Stepwise edits to a nanobody against a Clostridioides HTH domain-containing protein

The target is an HTH domain-containing protein from Clostridioides.

Target sequence: MGKIDNAFKIIMLLKKNEILKTSEISNKLNISERQVKEYARQLRLAGIDIKSRPGSAGGYYIEQCPFCNRGKIL

Starting nanobody (VHH), numbered sequentially: QVQLVESGGGLVQAGGSLRLSCAASGSISRFLFLGWYRQAPGKERELVAAIKVLGGINYADSVKGRFTISRDNAKNTVYLQMNSLKPEDTAVYYCNFPRLVWRGGQIRIGEYWGKGTPVTVSS

A model of the two together, with the target as the first chain:
Amino acid sequence: MGKIDNAFKIIMLLKKNEILKTSEISNKLNISERQVKEYARQLRLAGIDIKSRPGSAGGYYIEQCPFCNRGKIL
Amino acid sequence: QVQLVESGGGLVQAGGSLRLSCAASGSISRFLFLGWYRQAPGKERELVAAIKVLGGINYADSVKGRFTISRDNAKNTVYLQMNSLKPEDTAVYYCNFPRLVWRGGQIRIGEYWGKGTPVTVSS
Repeated sequence: MGKIDNAFKIIMLLKKNEILKTSEISNKLNISERQVKEYARQLRLAGIDIKSRPGSAGGYYIEQCPFCNRGKIL
Repeated sequence: QVQLVESGGGLVQAGGSLRLSCAASGSISRFLFLGWYRQAPGKERELVAAIKVLGGINYADSVKGRFTISRDNAKNTVYLQMNSLKPEDTAVYYCNFPRLVWRGGQIRIGEYWGKGTPVTVSS
């Protein structure tokens, strides 16, 4: 499904690049900035801790893998 | 539905080696986390080894230096090489690969577990 592909690519971009602006993600994935914001919202609802920082040096980032603490699961 | 099939378990003497395999019916290149777990009788399931999607590897302290996790994306398979086995390693071993799924009109994190592969280490 194209939506899952784009959501996964956002995670990979943010892991590879410390922080990216909405416009940078939009350009890299060839999707609108509105779509980028909606993917970020959906990923957050799913439990992927995508953070944002305001300002000219800001953007989206991930500080840690959302599954890195799953070692306590089961 | 993605299916996970663990294999390679069996009976082995202490000090021996086994190589476990976890074959997925779909691509593992899009999983967020590739993990091996184990559960001994009467105990909770515990994480043994994991590969993060971007290459980081974690081991439980009890297996560091003895177990090695690896993967072969072309075969959609994750391996656990277990060396210098001890009776305390006796358990059913499971793999689990959390991934993004589209369910109910939204992005969710899906988890699927196989039936496991039993490992018995005799003294």

Nothing here is measured; every structure and every outcome is a computed prediction.

Step 1. F31->S replaces a binder CDR1 ring that only grazes target F8. The predicted outcome is a tighter binder than the starting design, and this variant becomes the working design. S31 also just grazes F8, but the pose shifts. The local contacts do not explain the gain.

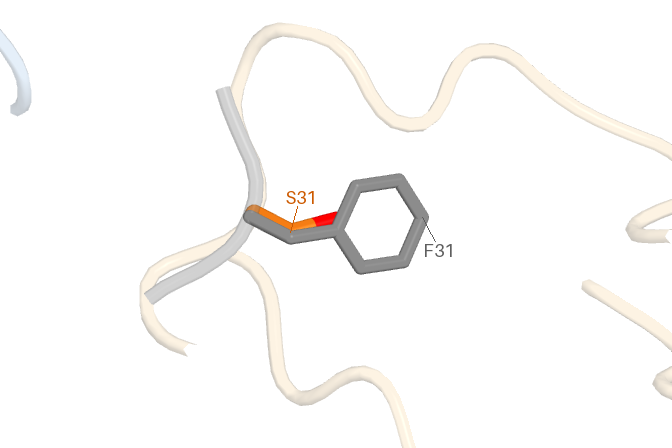
F31->S, with the old side chain gray and the new one orange; target residues, blue in close-ups, are too distant to appear. Here and below, any dashes link polar atoms that lie close in one sampled model; the text follows the consensus of the predictions, so the two can differ.

Step 2. A50->P + V53->I + L54->I + I109->P alters CDR2 and CDR3. Binder A50 has no lasting contact, V53 and L54 together cover target F8, M12, K15 and K16, and I109 rests on target A46 and I48. The variant looks like a far worse binder in the model and is discarded. No reliable pose emerges. Proline may distort the backbone, or the isoleucines may fit poorly.

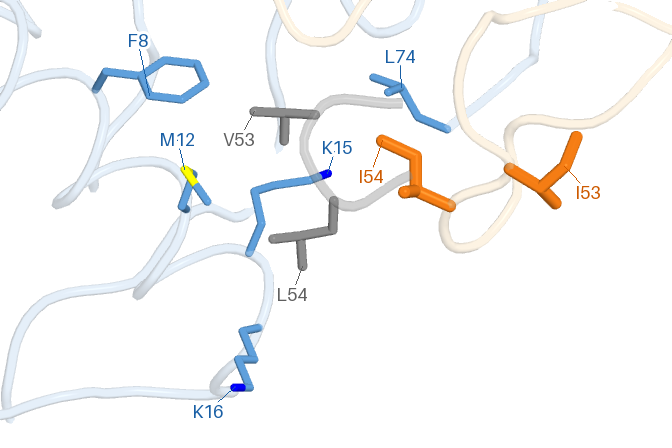
L54->I + V53->I overlaid on the earlier pose, with target F8, M12, K15, K16 and L74.

Step 3. W102->L + Q106->R + I109->Y edits CDR3, where W102 meets target K3 and I4, Q106 brushes target Q42, and I109 meets target A46 and I48. Under these edits, predicted binding is better, and all are kept. In a shifted pose, L102 retains the same partners, Y109 lies against target I48 and K72, and R106 approaches the likewise positive target R41. Binder G105 gains a backbone hydrogen bond to target K3, while framework L47 leaves target G71. The new bond and the tyrosine's broad ring may outweigh the charge repulsion.

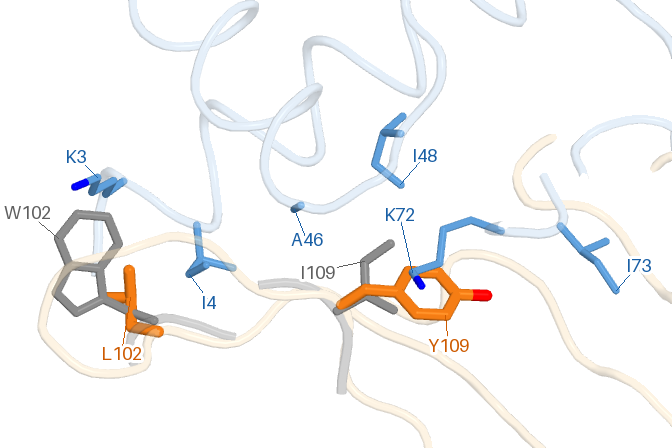
I109->Y + W102->L, with target K3, I4, A46, I48, K72 and I73.

Step 4. Y109->Q removes the ring lying against target I48 and K72. With glutamine swapped in, the binder is predicted to end up much weaker, so Y109 stays. Q109 hydrogen-bonds to the backbone of target A46, the pose moves, and binder V53 and L54 lose target K15 and K16, respectively. The polar bond apparently cannot replace the lost packing, even though binder R106 moves away from target R41.

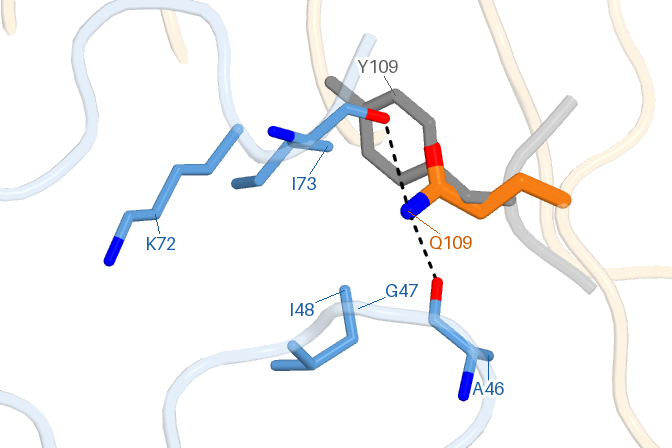
Y109->Q, with target A46, G47, I48, K72 and I73.

Step 5. N58->M + L100->W changes a CDR2 residue with no stable contact and a CDR3 leucine nestled among target I4, A7, F8 and L43. The computed outcome is a far looser binder, and the working design stands. The complex cannot be modelled with confidence. Tryptophan is plausibly too large for this hydrophobic pocket between helices, although its effect is not isolated.

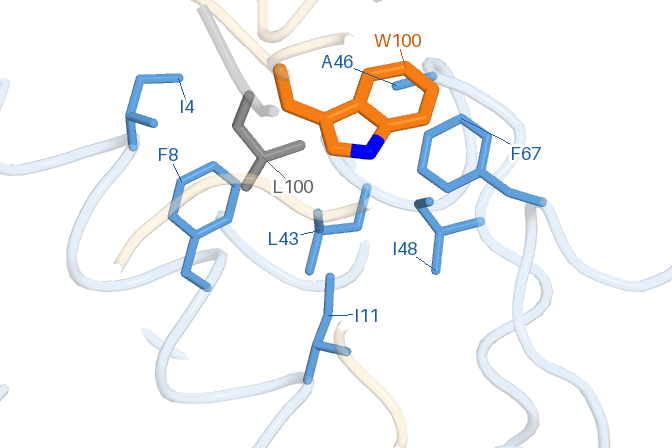
L100->W, with target I4, F8, I11, L43, A46, I48 and F67.

Step 6. K52->R + R108->A replaces a CDR2 lysine touching target L74 and a CDR3 arginine that skims target A46. In the model this variant looks like a better binder, and it becomes the working design. R52 now meets target P66, A108 still skims A46, and binder I107 loses target I4. Arginine's longer reach at 52 may help, as may shedding a little-used positive charge at 108.

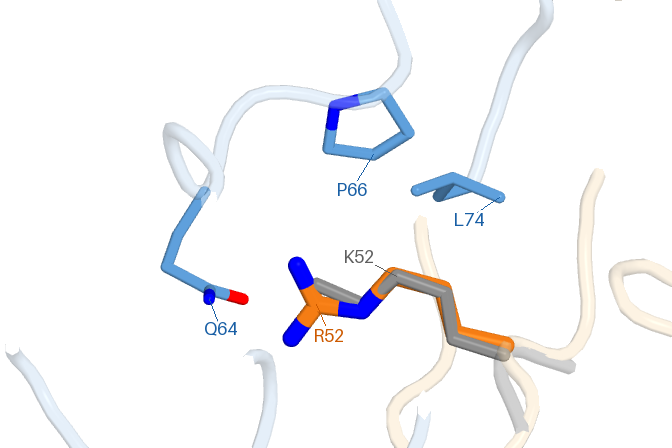
K52->R, with target Q64, P66 and L74.

Step 7. R30->N + F33->Y + Y59->I + L100->R spans all three CDRs. Binder R30 forms a salt bridge with target D5 and leans on F8, while binder F33 touches target I73 and Y59 grazes target F67. L100 fills its pocket, which now includes target I11. Under these edits, predicted binding is far worse, and none is kept. The pose is too uncertain to give contacts, but a charge buried in the nonpolar pocket is a likely cause.

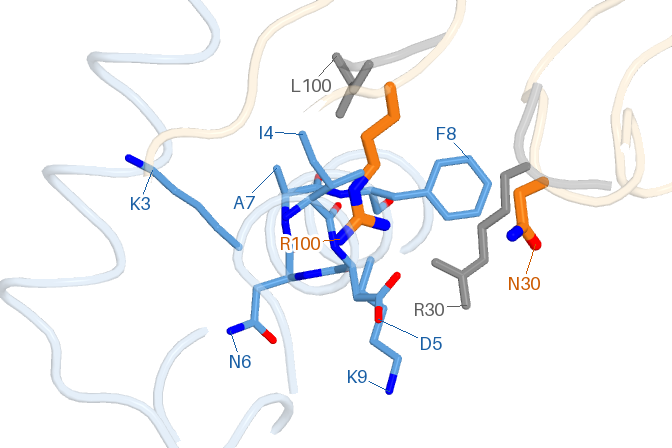
L100->R + R30->N overlaid on the earlier pose, with target residues K3 through K9.

Step 8. S29->H + V101->R changes CDR1 and CDR3 residues that lightly touch target F8 and I4, respectively. With both swapped in, the binder ends up much weaker in the prediction, and the pair is dropped. The new side chains remain peripheral, yet binder L47, N58 and L100 lose target F67, P66 and I11, respectively. The bulkier residues may act indirectly by changing how the loops sit.

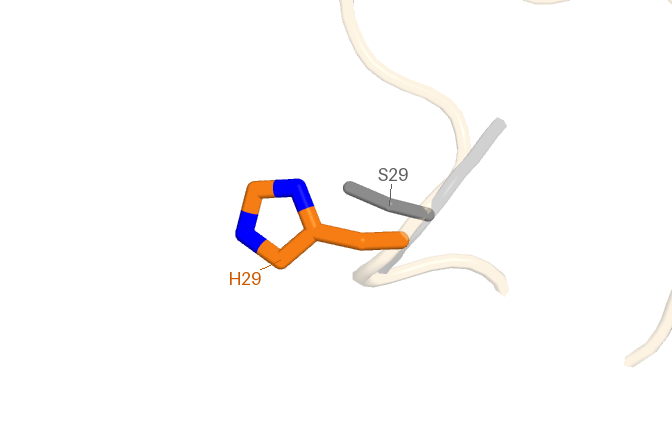
S29->H, with no target residue near enough to draw.

Step 9. R30->K + L100->Y + L102->V alters the binder's partner for target D5 and F8, its pocket leucine, and a leucine resting on target I4. The expected outcome is a far looser binder, leaving the working design unchanged. No dependable pose is found. Tyrosine's bulk and hydroxyl probably suit the pocket poorly, though the other edits may contribute.

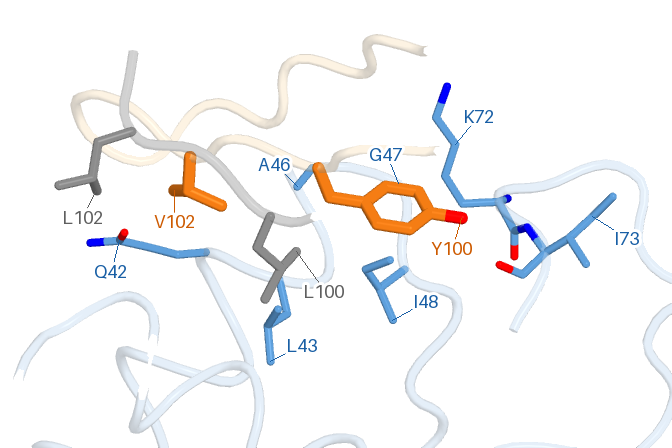
L100->Y + L102->V overlaid on the earlier pose, with target Q42, L43, A46, I48, K72 and I73.

Step 10. Y109->V shortens a side chain that contacts target I48 and K72 and now hydrogen-bonds to the backbone of target I73. The variant looks like a worse binder in the model and is set aside. The pose shifts, bringing binder V109, L32 and F33 onto target F67, and R52 onto target C68. L32 and F33 give up target L74 and I73, respectively. In this background, tyrosine seems to help position the target's C-terminal loop.

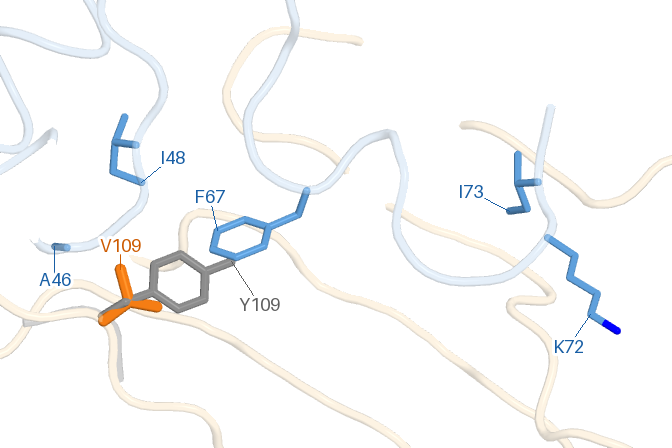
Y109->V, with target A46, I48, F67, K72 and I73.

Step 11. V101->T + L102->Y + G105->R edits CDR3, where V101 brushes target I4, L102 rests on it, and the G105 backbone bonds to target K3. Under this combination, computed binding is far worse, and it is rejected. The binder has no convincing placement. Larger side chains may crowd the loop tip, and arginine would both restrict the backbone and add positive charge near target K3.

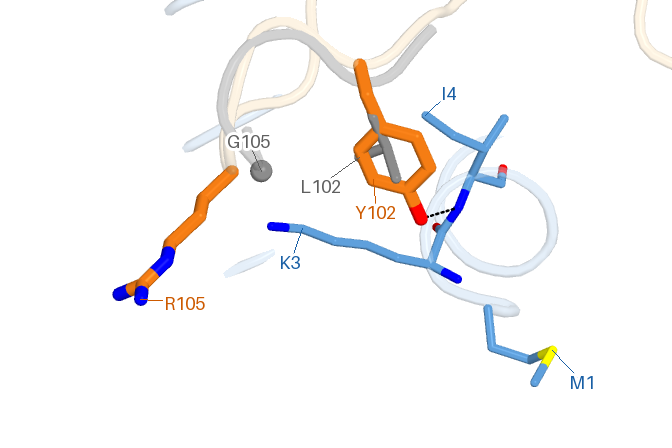
L102->Y + G105->R, with target M1, K3 and I4.

Step 12. N58->K replaces a CDR2 residue now lying against target P66 and F67. With lysine swapped in, the binder is predicted to bind about as well as the working design, which keeps N58. K58 only grazes P66, and binder L47 loses F67. These loop contacts therefore seem to contribute little.

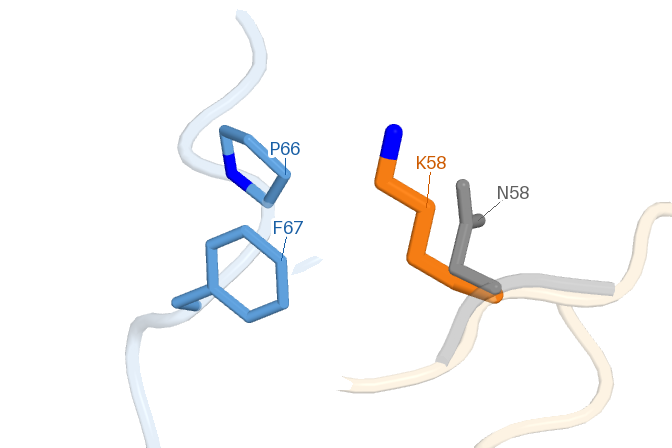
N58->K, with target P66 and F67.

Step 13. L32->I reshapes a CDR1 side chain set against target F8, I11 and L74. The predicted outcome is a far looser binder, so L32 stays. I32 keeps F8 and L74 but no longer reaches I11. Because the two residues are isomers, shape is the likely cause: branching nearer the backbone seems to fit this site poorly.

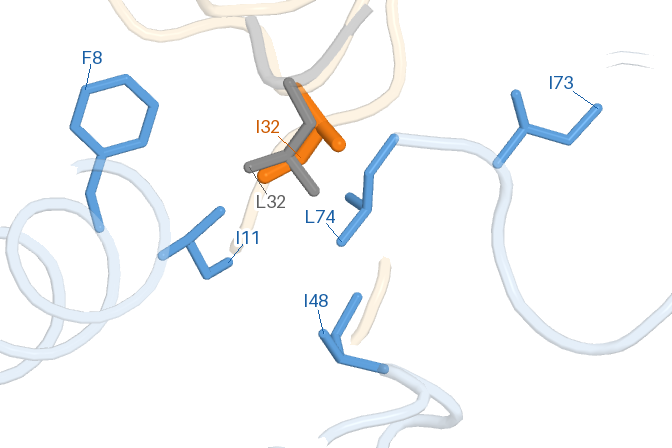
L32->I, with target F8, I11, I48, I73 and L74.

Step 14. R30->N + N58->K + P98->R + Y109->V changes the binder residues that meet target D5 and F8 (R30), P66 and F67 (N58), and I48, K72 and I73 (Y109). P98 in CDR3 has no persistent contact. The variant looks like a better binder in the model and becomes the working design. N30 keeps F8 without the salt bridge, while K58, R98 and V109 merely brush target N69, I73 and A46, respectively. In CDR2, V53 trades packing against target K15 for a backbone hydrogen bond to it, and L54 leaves target K16 for I62 and pairs backbone to backbone with target L74. This rearrangement may explain why Y109->V, unfavorable alone, is tolerated here. Removing proline could permit it, but no edit can be credited individually.

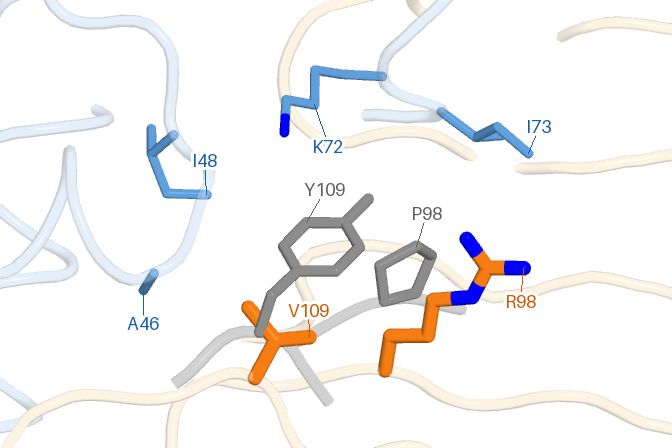
Y109->V + P98->R, with target A46, I48, K72 and I73.

Step 15. L32->V + L54->I + I107->V changes an aliphatic residue in each CDR. L32 touches target F8 and L74, L54 holds target I62 and L74, and I107 spans target K3, A7, Y39 and Q42. Under these edits, modelled binding is worse, and they are not kept. V32 loses F8, and the backbone bonds from binder positions 54 and 55 to target L74 disappear. V107 keeps its backbone bond to Q42 but packs only against A7. New contacts from binder R106 and V109 to target Q42 and A46 apparently fail to compensate.

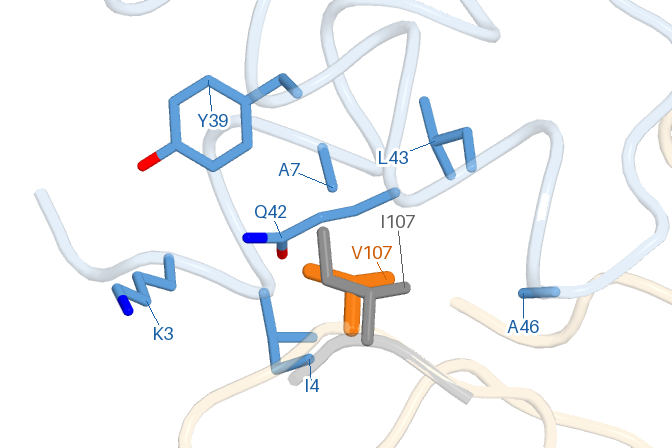
I107->V, with target K3, I4, A7, Y39, Q42, L43 and A46.

Step 16. F33->S + G55->S + L100->I + L102->I replaces the ring on target I73, the glycine bonded to target L74, the pocket leucine, and the leucine on target K3 and I4. With these swapped in, the binder ends up weaker in the prediction, and the working design stands. S33 and S55 make no lasting contact, I100 loses target L43, and I102 keeps its partners. Both a looser hold on the C-terminus and a less well filled pocket may contribute.

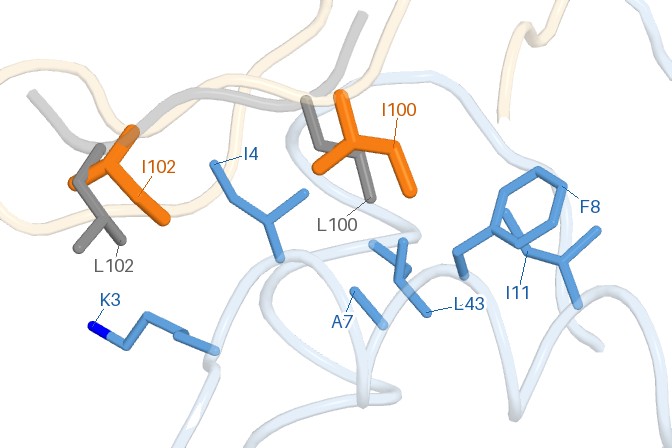
L100->I + L102->I, with target K3, I4, A7, F8, I11 and L43.

The best design overall comes from step 14 and carries R30->N + F31->S + K52->R + N58->K + P98->R + W102->L + Q106->R + R108->A + I109->V. It is predicted to bind far better than the starting design, with a confidently modelled interface.

Final sequence: QVQLVESGGGLVQAGGSLRLSCAASGSISNSLFLGWYRQAPGKERELVAAIRVLGGIKYADSVKGRFTISRDNAKNTVYLQMNSLKPEDTAVYYCNFRRLVLRGGRIAVGEYWGKGTPVTVSS

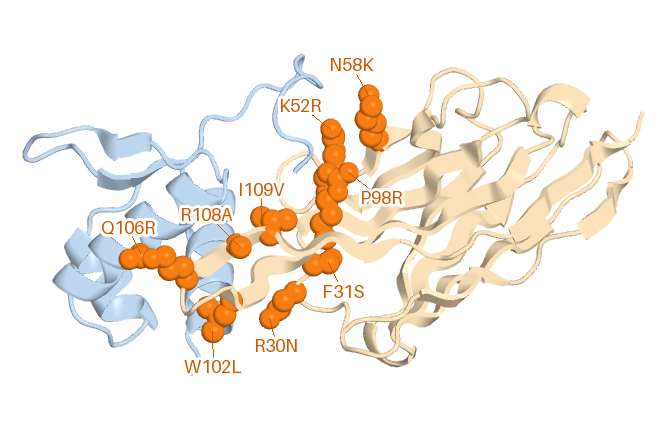
The final complex, with the target pale blue, the binder pale orange, and side chains that differ from the start as orange spheres.

The predictions favor closely fitted aliphatic side chains on the target's hydrophobic helical face. Binder L100 sits among target I4, A7, F8 and L43, flanked by L102 on target K3 and I4 and by I107, which reaches target Y39 and Q42. Binder L32 and V53 cover target F8, and leucine is strongly preferred to isoleucine at 32. Backbone hydrogen bonds from binder G105 and I107 to target K3 and Q42 secure CDR3.

At the target's C-terminus, the favored design places binder F33 and R52 against target I73 and pairs the backbones of binder L54 and G55 with target L74. The salt bridge to target D5 and packing against target P66 and F67 appear dispensable. Binder position 109 depends on context: tyrosine outperforms glutamine and valine in single edits, yet valine serves alongside the rearranged CDR2.

The predictions disfavor bulky, charged or beta-branched residues at binder position 100, replacement of G55 or G105, enlargement at 29 and 101, and trimming of F33 or I107, although these cautions all rest on combined edits.